Scientist: The target is an acyl carrier protein from Actinomycetes: MTSALEVVRQEINEQVRQRATAVLMLTSGDPEVEEPNDLGDLDSFSVVQLILSLEDYYQVSLLEDMPTFEGKTFEDLTEFVIERIDRQEAAAEANKAGTAG

The starting antibody Fv, numbered sequentially along each chain, is: VH: DVQLQESGPSLVKPSQTLSLTCSVTGDSITYDIWSWIRKFPGNRLEYMGYVVDRGYTFYNPSLKSRISITRDTSKNQYYLDLNSVTTEDTATYYCANGPLDYWGQGTLVTVSA VL: DIVLTQSPATLSVTPGNSVSLSCRASQSVSKALHWYQQKSHESPRLLIKFAHKLQSGIPSRFSGSGSGTDFTLSINSVETEDFGMYFCQQGNPMSPTFGGGTKLEIK

All structures and outcomes here are computed rather than measured, with effects on binding predicted by scoring modelled interfaces.

What does VH I33F, in CDR-H1, do?

Colleague: Predicted affinity falls sharply. The original isoleucine rests against target F45 and V48, whereas the mutant cannot be placed reliably on the target. A rigid aromatic ring may fit this hydrophobic patch poorly. The starting design remains the current lead.

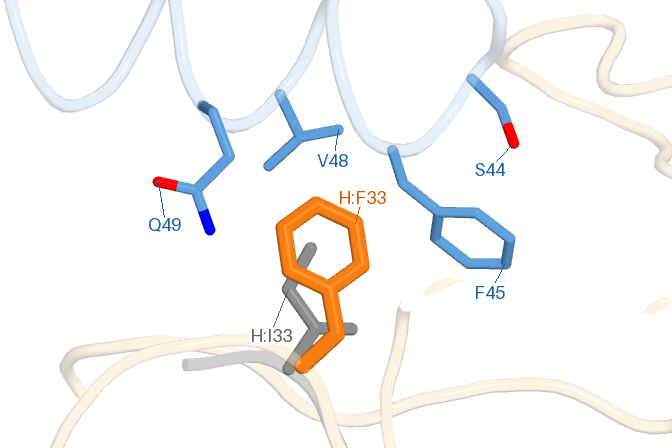
VH I33F beside target F45 and V48, with the old side chain gray, the new one orange and target residues blue. In every panel, a dashed line is a polar contact in that particular model; the discussion ignores those that don't recur across predictions.

Scientist: What about VL F50A, in CDR-L2?

Colleague: That mutant is far inferior by the score. The phenylalanine lies against target L24, S28, L42 and D43, and with alanine no dependable binding arrangement emerges. A methyl group probably cannot cover the surface that the ring spans.

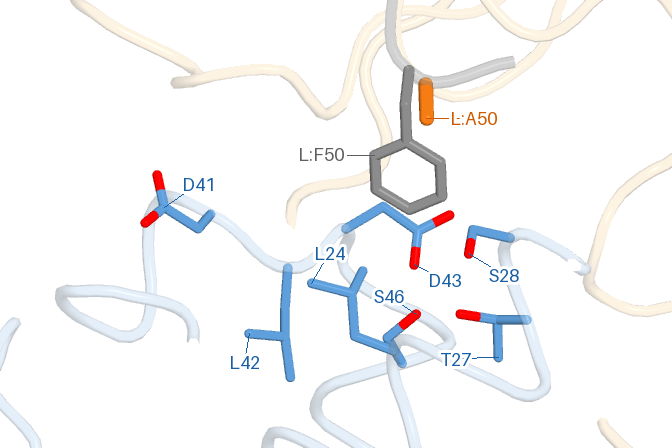
VL F50A, overlaid on the earlier design's pose, with target L24, S28, L42 and D43.

Scientist: And VL F50W together with VH D32T, in CDR-H1?

Colleague: Predicted affinity is much lower. In the current lead, VH D32 only grazes target Q49, while VL F50 is well engaged. The mutant's placement is uncertain, so its contacts are unknown. Tryptophan could be too bulky, but the two replacements cannot be judged separately.

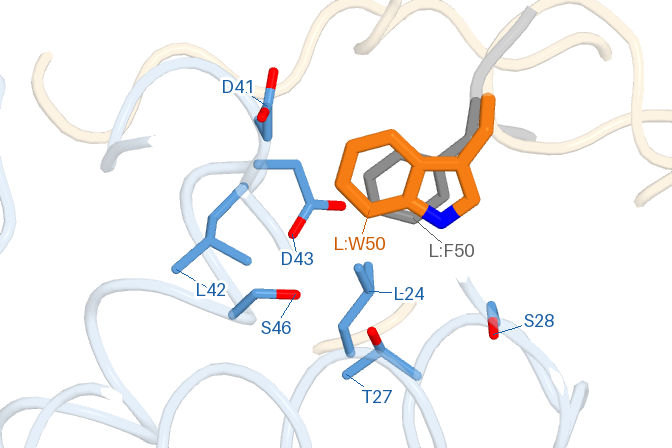
VL F50W with target L24, S28, L42 and D43.

Scientist: How does VH G98D, in CDR-H3, fare?

Colleague: Predicted affinity is essentially unchanged. Glycine and aspartate both just brush target F45, so the added carboxylate seems to find no useful partner. VH Y31 gains a contact with target L52, without evident benefit, and the replacement is not kept.

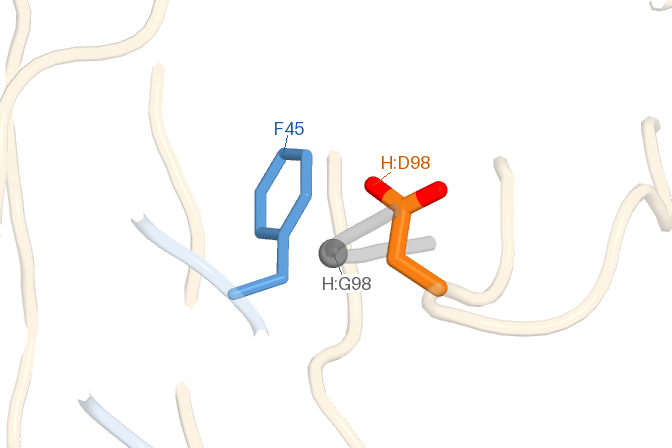
VH G98D near target F45.

Scientist: Suppose VH D32R is combined with VL F50V?

Colleague: The modelled interface deteriorates severely. The pair reverses a charge near target Q49 and swaps the ring against target L24 and S28 for a short, branched side chain. No trustworthy pose results. Losing the ring is a plausible cause, given the alanine mutant, though the arginine may contribute.

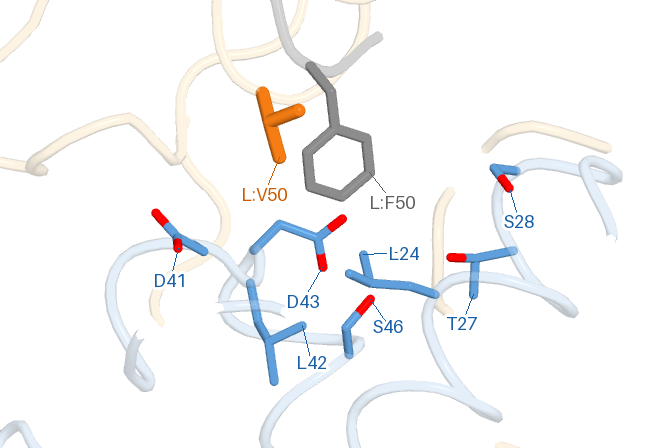
VL F50V with target L24, S28, L42 and D43.

Scientist: What happens with VH I33M?

Colleague: Predicted affinity rises, and this mutant becomes the current lead. Methionine keeps the contacts that isoleucine makes with target F45 and V48, and VH D53 now meets target L52. Being unbranched and flexible, methionine may adapt to this helical surface more easily than either isoleucine or phenylalanine.

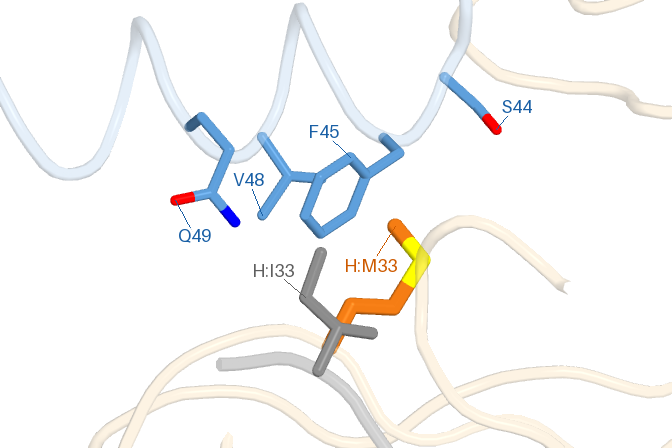
VH I33M with target S44, F45, V48 and Q49.

Scientist: What about VH R54Q in CDR-H2 with VH P99Y in CDR-H3?

Colleague: The pair is far inferior by the score. In the current lead, VH R54 forms a salt bridge with target E55 and VH P99 sits against target F45, but the mutant has no reliable placement. Glutamine lacks the positive charge, and tyrosine adds bulk while removing proline's backbone constraint. Either could be responsible.

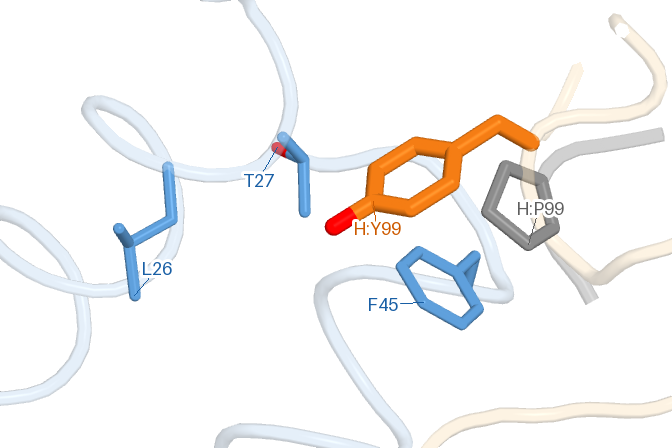
VH P99Y with target L26, T27 and F45.

Scientist: And VL P93M, in CDR-L3?

Colleague: It is about level by the score. Proline touches target V47, whereas methionine reaches target L39 and F69 instead. This looks like an even exchange of hydrophobic contacts, and the current lead keeps its proline.

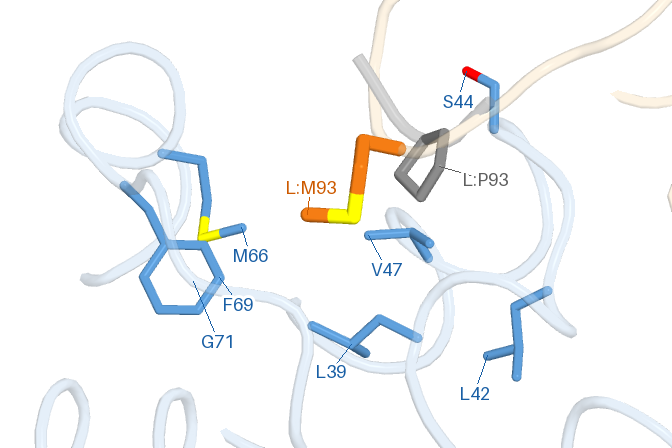
VL P93M with target L39, V47 and F69.

Scientist: What does VH R54E do?

Colleague: Predicted affinity falls. The salt bridge to target E55 disappears, and glutamate finds no lasting partner, plausibly because the two acids repel. Nearby, VH D53 loses target L52 and VH Y56 loses target E64. New contacts from VH V52 to target V48 and from VH Y56 to target P67 apparently do not compensate.

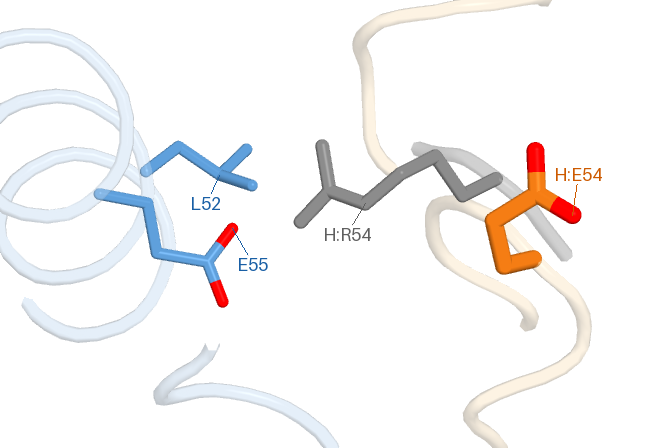
VH R54E with target L52 and E55.

Scientist: How about VH R54K together with VL G91K, in CDR-L3?

Colleague: The modelled interface deteriorates greatly. VH K54 preserves the salt bridge with target E55. VL K91 lies against target D43, but the glycine's backbone hydrogen bond to the backbone of target S44 is gone. That casts suspicion on the VL replacement without isolating it. Placing a lysine beside an acid does not guarantee a gain.

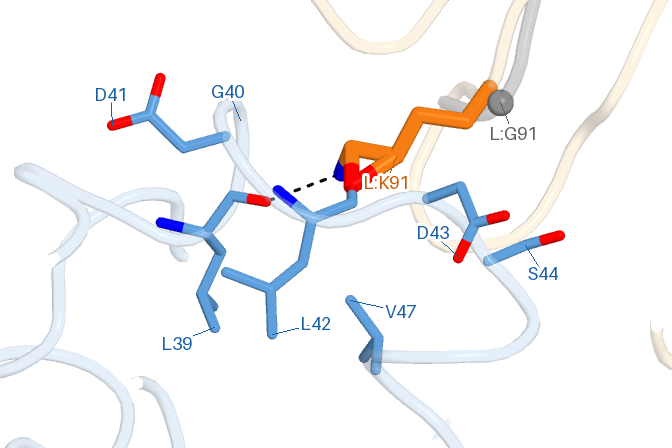
VL G91K with target D43, S44 and their neighbours.

Scientist: What is the effect of VH D53Y, in CDR-H2?

Colleague: Predicted affinity is lower. Aspartate rests against target L52, while the larger tyrosine only skims it, and neighbouring VH R54 loses its salt bridge with target E55. The cost may therefore be indirect, arising from a disturbance of the loop that presents the arginine.

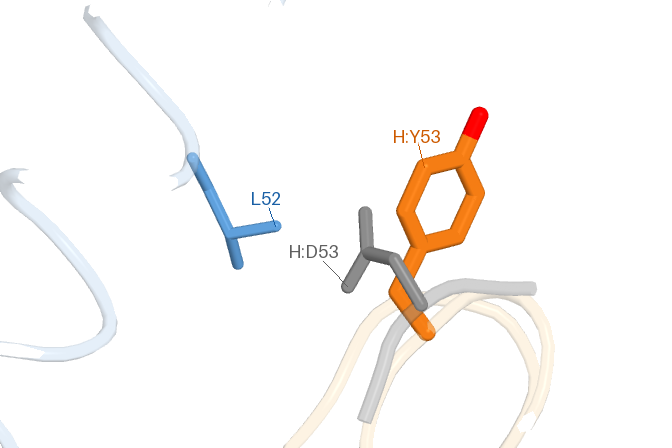
VH D53Y beside target L52.

Scientist: And VL A32V, in CDR-L1?

Colleague: The modelled interface improves. Alanine contacts target D43, and valine extends that contact to target D41 and L42, while VL P93 picks up target S44. The extra methyl groups seem to fill spare room along this stretch. The current lead now carries VH I33M and VL A32V.

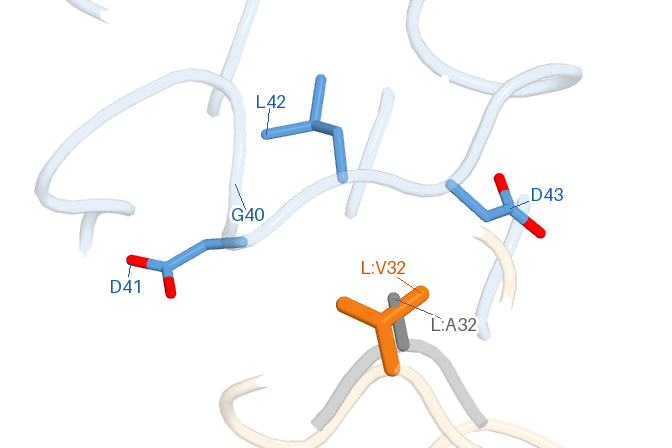
VL A32V with target G40, D41, L42 and D43.

Scientist: What comes of VL F50L with VL G91P?

Colleague: Predicted affinity falls steeply. The current lead has VL F50 against target L24, S28 and D43, and VL G91 hydrogen-bonded to the backbone of target S44. How the mutant sits is unresolved. Leucine gives up the flat ring, while proline restricts the backbone and lacks an amide hydrogen, so both are possible causes.

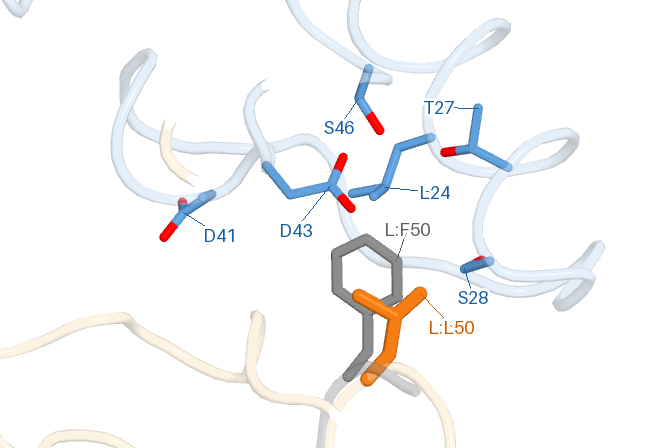
VL F50L, overlaid on the earlier design's pose, with target L24, S28 and D43.

Scientist: And if VL F50L is paired with VH G98N?

Colleague: That mutant is also far inferior by the score. Asparagine makes fuller contact with target F45 than glycine does, but leucine hardly reaches target L24 and S28. Hydrogen bonds from VL H34 to target D43 and from VL K53 to the backbone of target G29 vanish, as does the contact of VH Y50 with target V48. Gains elsewhere, including VH F58 against target M66, do not offset this. The pattern suggests that VL F50 supports the surrounding contacts, although leucine is not tested alone.

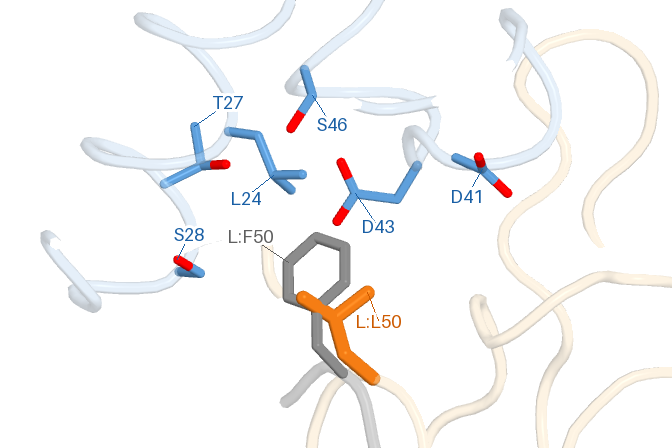
VL F50L with target L24, T27, S28 and D43.

Scientist: What about VH Y50W and VH R54F, both in CDR-H2?

Colleague: Predicted affinity is far lower. Tryptophan touches target V48 as tyrosine does, but phenylalanine cannot form the salt bridge with target E55 and makes no consistent contact. VH D53 also loses target L52, although VH Y56 gains a hydrogen bond to target E64. The missing charge fits the VH R54E result, but tryptophan may share the cost.

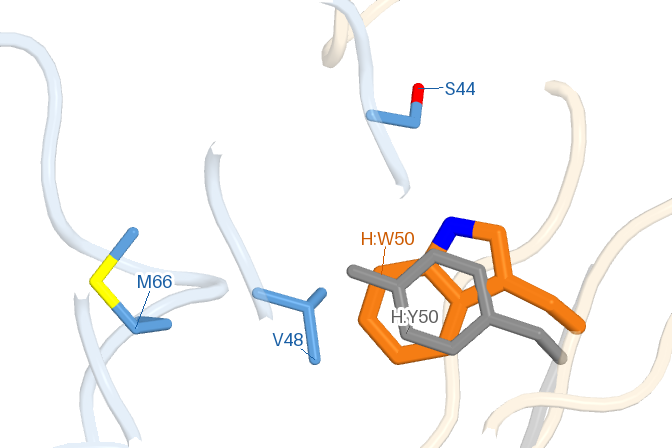
VH Y50W with target S44, V48 and M66.

Scientist: How do VL G91D and VL P96Q, both in CDR-L3, fare together?

Colleague: The mutant is superior by the score and becomes the current lead. Where glycine offers a backbone hydrogen bond, aspartate nestles against target D43 and S44 and hydrogen-bonds to both the backbone and side chain of that serine. Glutamine also bonds to target S44, which proline scarcely reaches. These bonds may outweigh the repulsion expected between VL D91 and nearby target D43, but the credit belongs to the pair.

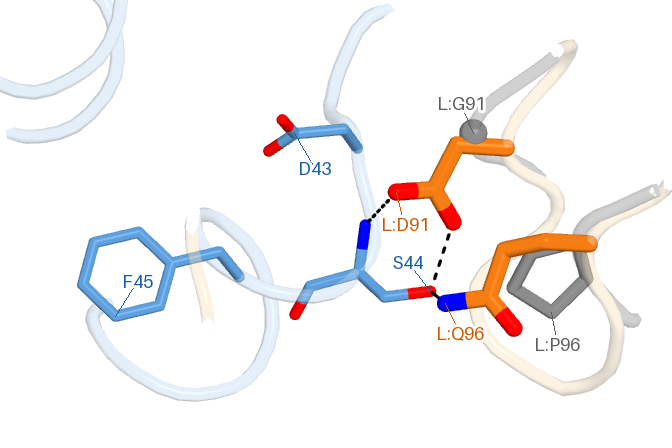
VL G91D and VL P96Q with target D43, S44 and F45.

Scientist: What does VL N92V, in the same loop, do?

Colleague: Predicted affinity stays about the same. The asparagine contacts target G40 in the starting design but has no persistent partner in the current lead, and valine finds none either. VL S30 loses its packing against target D41 at little apparent cost. The replacement is not carried forward.

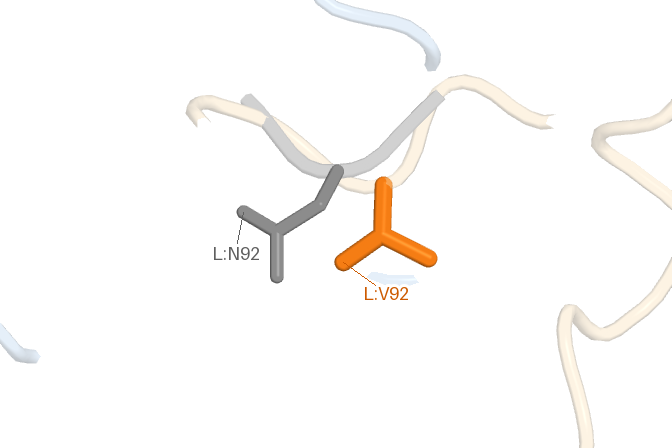
VL N92V, with no target residue close enough to be drawn.

Scientist: Which design is best overall?

Colleague: The one carrying VH I33M with VL A32V, G91D and P96Q. Its predicted affinity is much higher than the starting design's, and its interface is modelled with confidence. Its sequence is: VH: DVQLQESGPSLVKPSQTLSLTCSVTGDSITYDMWSWIRKFPGNRLEYMGYVVDRGYTFYNPSLKSRISITRDTSKNQYYLDLNSVTTEDTATYYCANGPLDYWGQGTLVTVSA VL: DIVLTQSPATLSVTPGNSVSLSCRASQSVSKVLHWYQQKSHESPRLLIKFAHKLQSGIPSRFSGSGSGTDFTLSINSVETEDFGMYFCQQDNPMSQTFGGGTKLEIK

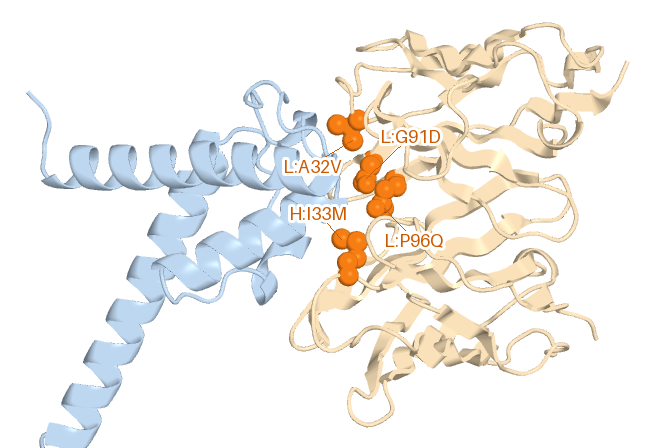
The final complex, with the target pale blue, the binder pale orange and side chains that differ from the start as orange spheres.

Scientist: So what does this target want from a binder?

Colleague: The predictions favor hydrophobic cover for target F45 and V48, with flexible methionine at VH 33 alongside VH Y50 and P99. They favor phenylalanine at VL 50 against target L24, S28 and D43, and valine at VL 32 against target D41 through D43. The preferred polar features are a positive side chain at VH 54 for target E55, with arginine best supported, and hydrogen-bonding partners for target S44, supplied jointly by VL D91 and Q96.

They argue against phenylalanine at VH 33, tyrosine at VH 53, an acid at VH 54 and alanine at VL 50. Other replacements at VL 50, and lysine or proline at VL 91, also look risky, though that evidence comes only from pairs. The single replacements tried at VH 98, VL 92 and VL 93 make little predicted difference.